Client: The target is a LysR family transcriptional regulator from Streptomyces, possibly just one domain. Its site spans helices and neighbouring strands and loops.

Target: MLDVRRLNMLRTVAARGSITAAAHSLDLTAGAVSQQLAALRNDVGVDLLRPDGRTVTLTEAGRVLVEHADRILAAVREAESAVAAVKGSVGTATTLAALPSTVSRIVAPALTALGAQHPLLTVTCLVTDRAQLRELALGTVDVVLGQRYQHLPEATPQGVEISPLVD

Starting nanobody: QVQLQESGGGLVQPGGSLRLSCAASGRTFSLNARSWFRQAPGKEREFVAVADLFLGLAFYADSVQGRFTVSRDDAKNTVYLQMNSLKPEDTAVYYCAIGDFDDDNEDDYYWGQGTQVTVSS

Predicted starting complex, target first:
Amino acid sequence: MLDVRRLNMLRTVAARGSITAAAHSLDLTAGAVSQQLAALRNDVGVDLLRPDGRTVTLTEAGRVLVEHADRILAAVREAESAVAAVKGSVGTATTLAALPSTVSRIVAPALTALGAQHPLLTVTCLVTDRAQLRELALGTVDVVLGQRYQHLPEATPQGVEISPLVD
Amino acid sequence: QVQLQESGGGLVQPGGSLRLSCAASGRTFSLNARSWFRQAPGKEREFVAVADLFLGLAFYADSVQGRFTVSRDDAKNTVYLQMNSLKPEDTAVYYCAIGDFDDDNEDDYYWGQGTQVTVSS
């Protein structure tokens, strides 16, 4: 049976472009990530990574598995959220990524209103304009407050819902 | 705490073969890569090869591709560089190093002392 943690490691390597960067993102050693990815390869019976200079890239099988891993991990998150909703919780901690330009006018008033209505909810705001949709797809942030440009977003990653807010 | 010792260097004729060994001691299991570098007299140290121990992936410098192969013996905690079809241009001190497979910062590596390879008639 496919291991969800190993699937997440594979897609993190694909997203970060290296084993070392993925290990840093996951707070693991590069040796630990490599060992788990070797175990995943053995579970599926085909190579998932190949060398690309002094780093790695996905094989065709690896690309296929990452596409499925995105759906599997989205389903896991959905199940966890549904269980939390049964407990009467909105979620005790949420990480929001937002552009610097939105903080005083949108984020701060929204957090004030939210805190008044849901005092047990904790929201952490990361102020950044880098790779926000990628971080959302990886699960390192929960919500992105973004701005639409003609180049962003080009494609909606699996497990991500986009809703217009303001112009 | 990581100690590396290279061996297997020597004098060989062009077209010949040598097998270098790199024995490691200390805790190395958190580090996924084993590398070989070389330095010819009067030149900068240059990359030769790197292998990921767990995935079995390897990358070689263009100048050695197809002639050099990295392998290992886990029971001895030893990595090998098999060098075939040797050329006078391969003459150098060869170093092994341990670090992360795709880490470009060589200051993060653990380095051996080197072993001399001389390819000459």

Consultant: Every structure and outcome here comes from computational prediction rather than an assay. Numbering is sequential along each chain, not by antibody convention. All swaps are in the binder, and each mutant is compared with the parent sequence, the best design so far.

Client: Ser30, Asn32 and Asp100 together touch target Thr20, Thr29, Ala30, Gly31 and Ser34. Do tyrosine in place of Ser30, isoleucine in place of Asn32 and serine in place of Asp100 make a better binder?

Consultant: No, a far worse one is predicted, with no reliable placement. Losing Asn32's hydrogen bond to target Ser34 may contribute.

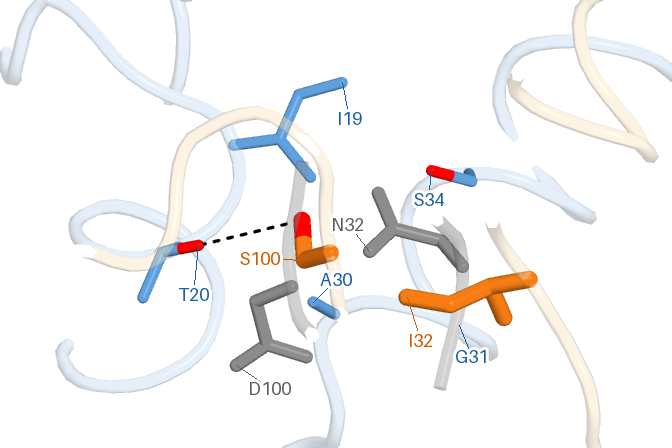
Isoleucine replacing Asn32 and serine replacing Asp100 near target Ala30 and Ser34, with old side chains gray, new ones orange and target residues blue. Here and below, any dashes link polar atoms that lie close in one sampled model; the text counts only contacts that most of the models share.

Client: Phe101 in CDR3 rests against target Arg54 and Thr55. How does tryptophan in place of Phe101 affect recognition?

Consultant: Predicted recognition suffers badly in this parent sequence. No trustworthy complex emerges to explain why.

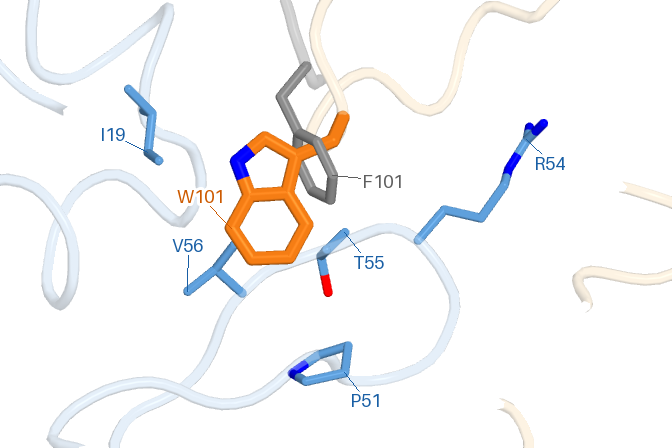
Tryptophan replacing Phe101, near target Arg54 and Thr55.

Client: Asn32 hydrogen-bonds to target Ser34, Leu57 touches target Leu49 and Arg50, and Asp102 hydrogen-bonds to target Ile19, Thr20 and Thr55. What is expected from aspartate in place of Asn32, methionine in place of Leu57 and leucine in place of Asp102?

Consultant: Probably greatly diminished binding, with the pose uncertain. Leucine cannot reproduce Asp102's side-chain hydrogen bonds, one possible cause among several.

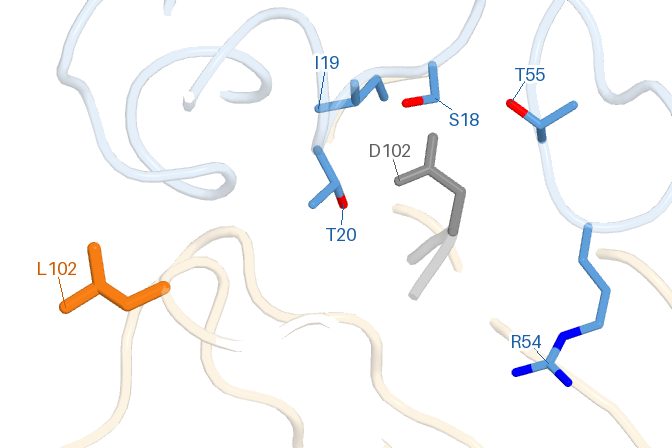
Leucine replacing Asp102, overlaid on the parent pose near target Ile19 and Thr20.

Client: Leu55 in CDR2 lies against target Ser34, Leu37 and Ala38. Say whether glycine in place of Leu55 hurts or helps.

Consultant: It hurts predicted binding severely, leaving no settled pose. Glycine probably uncovers this helical patch and loosens the binder's loop.

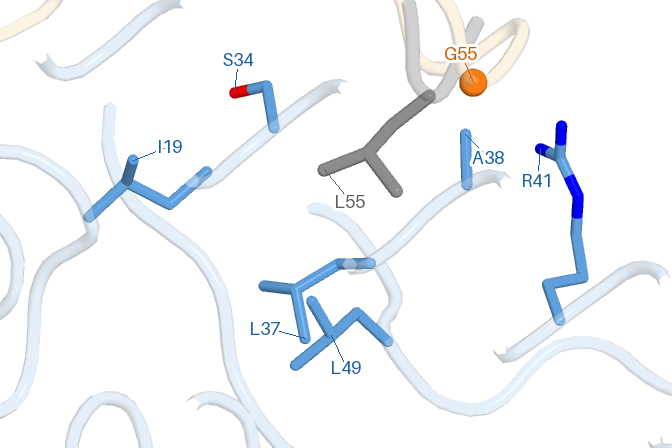
Glycine replacing Leu55, overlaid on the parent pose near target Leu37 and Ala38.

Client: Leu57 touches target Leu49 and Arg50. True or false: tryptophan in place of Leu57 would boost affinity.

Consultant: True, predicted affinity goes up, and this becomes the parent sequence. Trp57 keeps those contacts and adds target Ile19, Pro51 and Val56, suggesting that its broad ring fills a hydrophobic patch better. Contacts around target Arg54 also rearrange, including new backbone hydrogen bonds from binder Phe101 and Asp103.

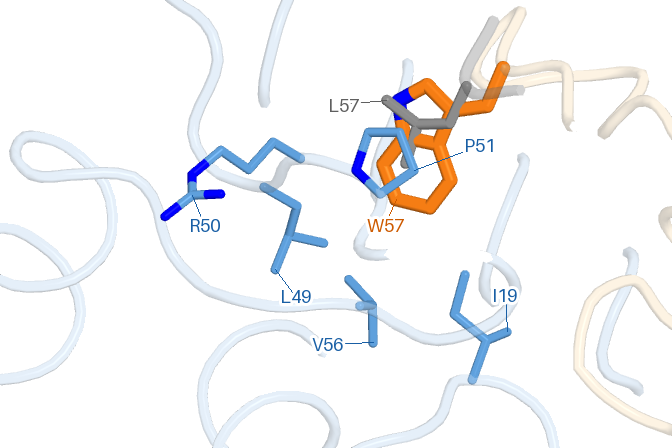
Tryptophan replacing Leu57, near target Ile19, Leu49, Pro51 and Val56.

Client: Phe54 and Leu55 cover the target helix around Ser34, and Trp57 covers that hydrophobic patch. Do aspartate in place of Phe54, isoleucine in place of Leu55 and leucine in place of Trp57 make a better binder?

Consultant: No, a much worse one is predicted, without a dependable pose. Reduced hydrophobic coverage is plausible, though no swap is isolated.

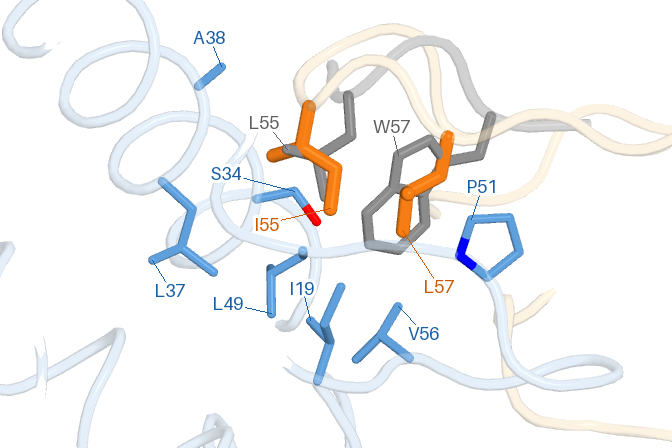
Isoleucine replacing Leu55 and leucine replacing Trp57, near target Leu37 and Leu49.

Client: Phe54 sits against target Gly31, Ser34 and Gln35. How does arginine in place of Phe54 affect recognition?

Consultant: Modelled recognition suffers greatly, and placement becomes uncertain. Target Gly31 has no side chain, leaving a surface that may suit a flat ring better than a flexible, charged group.

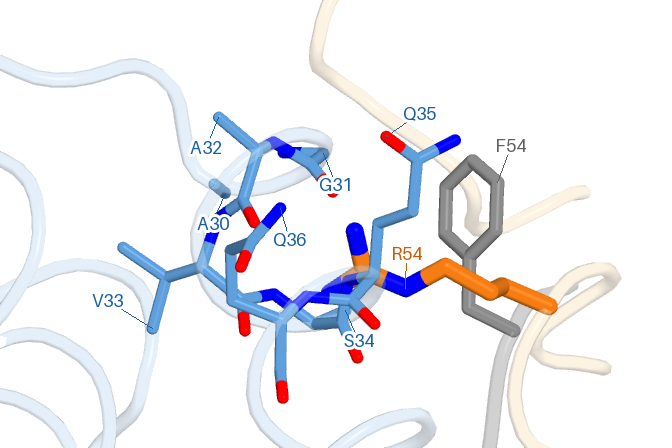
Arginine replacing Phe54, overlaid on the parent pose near target Gly31 and Gln35.

Client: At that same contact, what is expected from asparagine in place of Phe54?

Consultant: Probably much weaker binding, with no convincing pose. A small polar amide presumably covers too little of the helix.

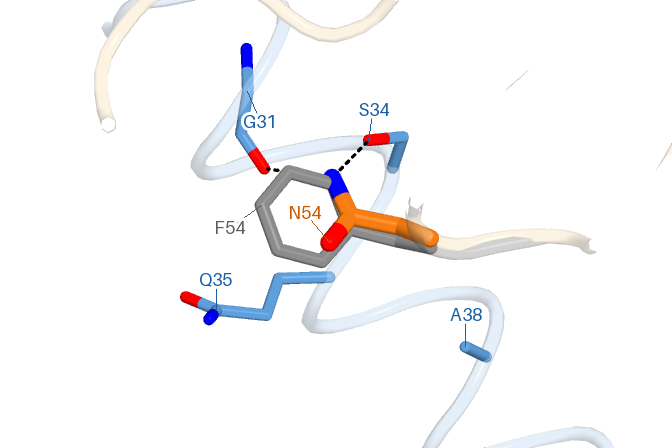
Asparagine replacing Phe54, near target Gly31 and Ser34.

Client: Say whether leucine in place of Phe54, on that same surface, hurts or helps.

Consultant: It hurts predicted binding sharply, again without a reliable pose. Hydrophobicity alone seems insufficient, so the ring's size and flatness probably matter.

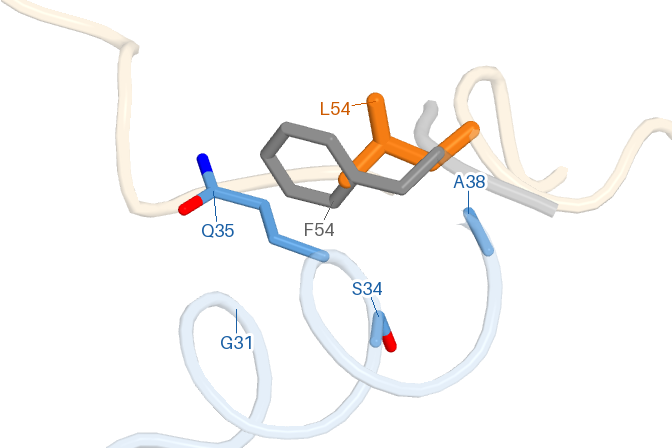
Leucine replacing Phe54, near target Gly31 and Gln35.

Client: Phe29 grazes target Gly31 and Ala32, Leu55 covers the helix, and Asp103's backbone bonds to target Arg54. True or false: tyrosine in place of Phe29, isoleucine in place of Leu55 and glycine in place of Asp103 would boost affinity.

Consultant: False; predicted affinity drops steeply, and the pose is unresolved. Isoleucine branches nearer the backbone and may fit poorly, but the other swaps could contribute.

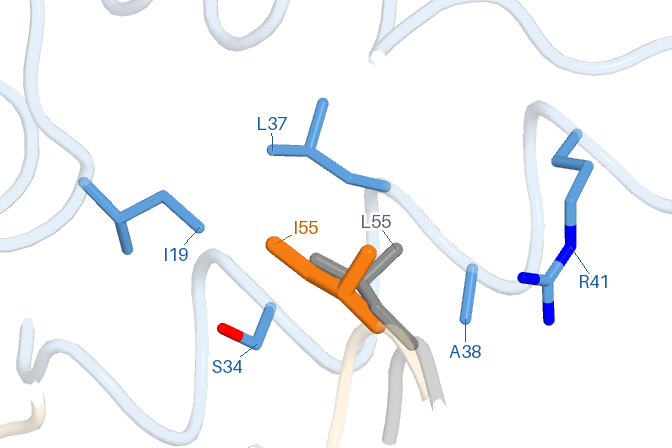
Isoleucine replacing Leu55, overlaid on the parent pose near target Leu37 and Ala38.

Client: Trp57 covers the hydrophobic patch, Phe101 meets target Arg54, and Asp102 bonds to target Ile19 and Thr20. Do phenylalanine in place of Trp57 and valine in place of both Phe101 and Asp102 make a better binder?

Consultant: No, a far worse one is predicted, with no credible placement. This mutant likely sacrifices both aromatic surface and hydrogen bonds.

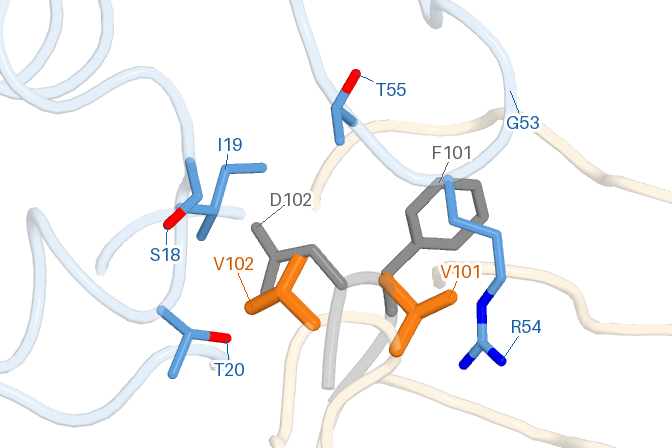
Valines replacing Phe101 and Asp102, overlaid on the parent pose near target Thr20 and Arg54.

Client: Phe29 brushes target Gly31 and Ala32, while Leu55 contacts target Ser34, Leu37 and Ala38. How do methionine in place of Phe29 and tryptophan in place of Leu55 affect recognition?

Consultant: Predicted recognition suffers heavily. Met29 hardly makes contact. Trp55 reaches target Arg41 and Leu49 but leaves Ser34, and CDR3 loses its backbone bonds to target Arg54. The added bulk may shift the binder.

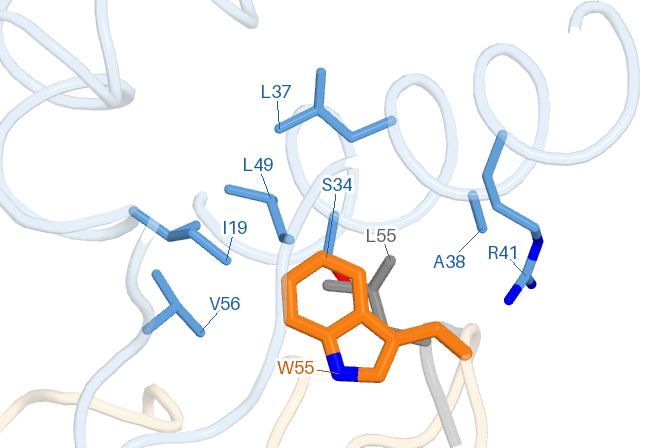
Tryptophan replacing Leu55, near target Leu37, Arg41 and Leu49.

Client: Phe29 skims the helix, and Phe101 meets target Arg54 through packing and a backbone bond. What is expected from serine in place of Phe29 and tryptophan in place of Phe101?

Consultant: Probably improved binding, and both swaps join the parent sequence. Ser29 makes only light contact. Trp101 adds packing against target Pro51 and hydrogen bonds to the backbone of target Arg54 and Thr55, which phenylalanine's ring cannot donate. Since this swap fared badly earlier, any benefit may depend on binder Trp57 or Ser29.

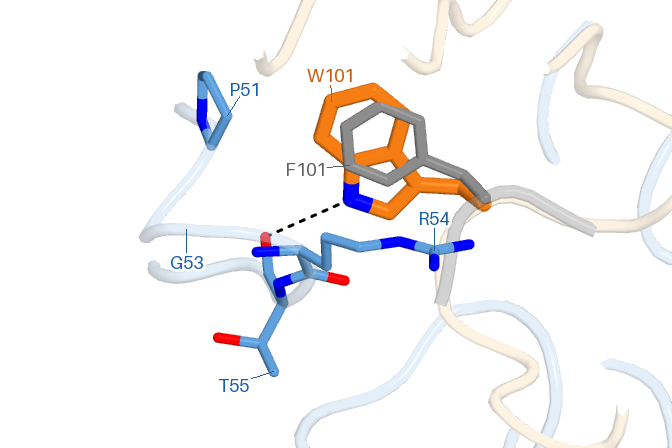
Tryptophan replacing Phe101, near target Pro51, Arg54 and Thr55.

Client: Trp101 makes those bonds, Leu31 grazes target Gly31, and Asp103 grazes target Thr20 and Arg54. Say whether isoleucine in place of Leu31, phenylalanine in place of Trp101 and serine in place of Asp103 hurt or help.

Consultant: They hurt predicted binding greatly. Ser103 gains a backbone bond to target Arg54, but the tryptophan's side-chain bonds disappear, as does binder Asn32's bond to target Ser34. Those losses may outweigh the gain.

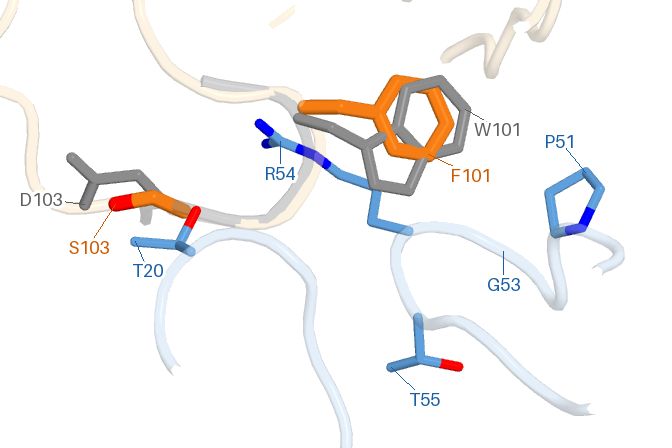
Phenylalanine replacing Trp101 and serine replacing Asp103, near target Arg54 and Thr55.

Client: Leu31 grazes target Gly31, Asp52 hydrogen-bonds to target Ser34, and Asp104 has no consistent contact. True or false: phenylalanine in place of Leu31, glutamine in place of Asp52 and leucine in place of Asp104 would boost affinity.

Consultant: True, computed affinity rises, and all three enter the parent sequence. Phe31 stays peripheral, Gln52 keeps the bond, and Leu104 settles against target Arg54. Covering arginine's hydrocarbon stretch may help, though some packing elsewhere is lost and no swap is isolated.

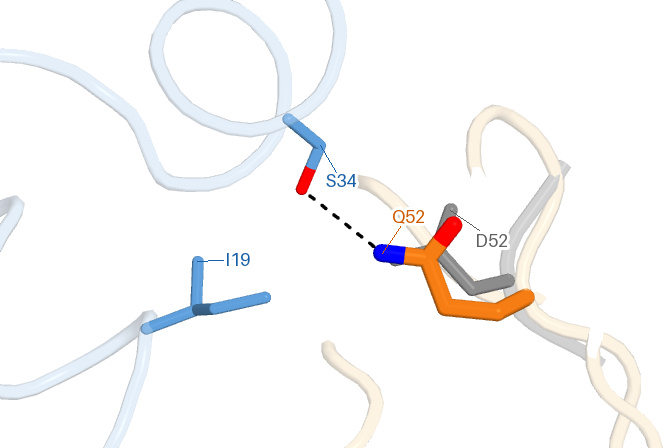
Glutamine replacing Asp52, near target Ile19 and Ser34.

Client: Leu55 contacts target Leu37 and Ala38, while Phe31 and Asp103 brush target Gly31 and Arg54 respectively. Do glycine in place of Phe31, valine in place of Leu55 and glutamate in place of Asp103 make a better binder?

Consultant: No, a much worse one is predicted. Gly31 and Glu103 of the binder remain marginal, and Val55 scarcely reaches target Ala38, suggesting that valine is too short.

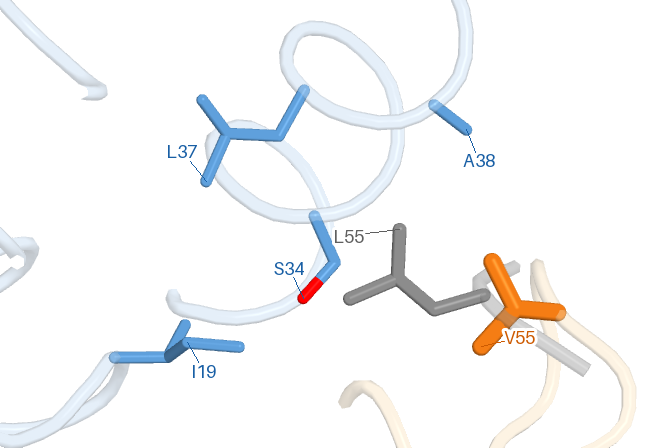
Valine replacing Leu55, near target Leu37 and Ala38.

Client: Val50 leans on target Arg54, which Asp103 grazes, and Asp100 touches target Ala30. How do phenylalanine in place of Val50, threonine in place of Asp100 and tryptophan in place of Asp103 affect recognition?

Consultant: Modelled recognition suffers severely. Two added rings might crowd target Arg54, but there is no dependable pose to confirm that.

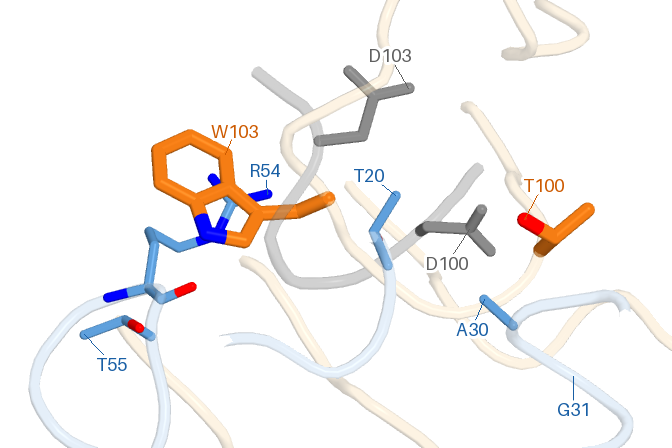
Threonine replacing Asp100 and tryptophan replacing Asp103, overlaid on the parent pose near target Ala30 and Arg54.

Client: Phe59 covers target Gly53 and Arg54, Trp101 packs and bonds with that arginine, and Asp103 brushes it. What is expected from glutamate in place of Phe59, glutamine in place of Trp101 and serine in place of Asp103?

Consultant: Probably greatly diminished binding. Glu59 touches target Pro51 instead. Binder Gln101, Ser103 and Tyr109 hydrogen-bond to target Arg54, but the packing around it falls away, including that from binder Val50 and Leu104. Polar contacts apparently cannot replace that enclosure.

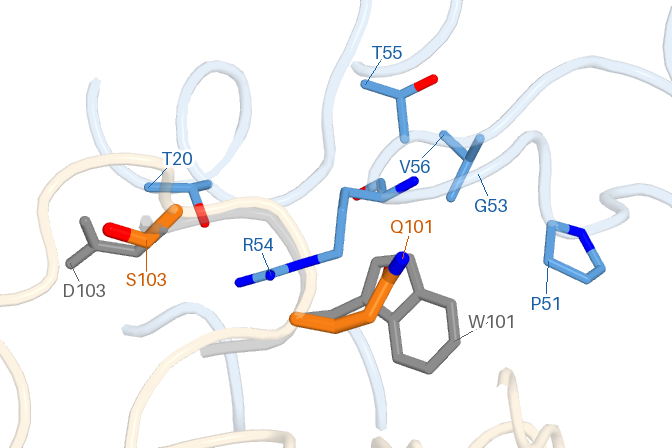
Glutamine replacing Trp101 and serine replacing Asp103, near target Arg54 and Thr55.

Client: Which design is best overall?

Consultant: The one carrying Ser29, Phe31, Gln52, Trp57, Trp101 and Leu104. It is predicted to bind far better than the starting nanobody, with a confidently modelled interface.

Final sequence: QVQLQESGGGLVQPGGSLRLSCAASGRTSSFNARSWFRQAPGKEREFVAVAQLFLGWAFYADSVQGRFTVSRDDAKNTVYLQMNSLKPEDTAVYYCAIGDWDDLNEDDYYWGQGTQVTVSS

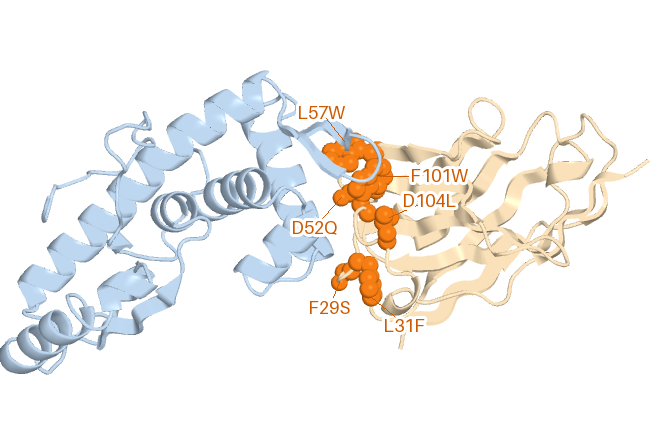
The whole final complex, with the target pale blue, the binder pale orange and side chains that differ from the start as orange spheres.

Client: What does this target want from a binder?

Consultant: The predictions favor closely fitted hydrophobic side chains in CDR2: a flat Phe54 over target Gly31, Ser34 and Gln35, a medium-sized Leu55 against target Leu37 and Ala38, and a broad Trp57 across target Leu49, Pro51 and Val56. They also favor surrounding target Arg54 with binder Val50, Phe59, Trp101 and Leu104, although Trp101 is favored only in designs that also carry Trp57 and Ser29.

Polar groups complete the modelled interface. Binder Asn32 and Gln52 bond to target Ser34, the CDR1 backbone bonds to target Gly31 and Gln35, and binder Asp102 bonds to the backbone of target Ile19 and Thr20. Their individual importance is less certain, since none is changed alone.

The predictions argue most directly against arginine, asparagine or leucine at binder position 54 and glycine at 55. Combined swaps also suggest avoiding other shapes at 55, smaller residues at 57, nonpolar replacements for Asn32 or Asp102, and polar replacements for the rings around target Arg54.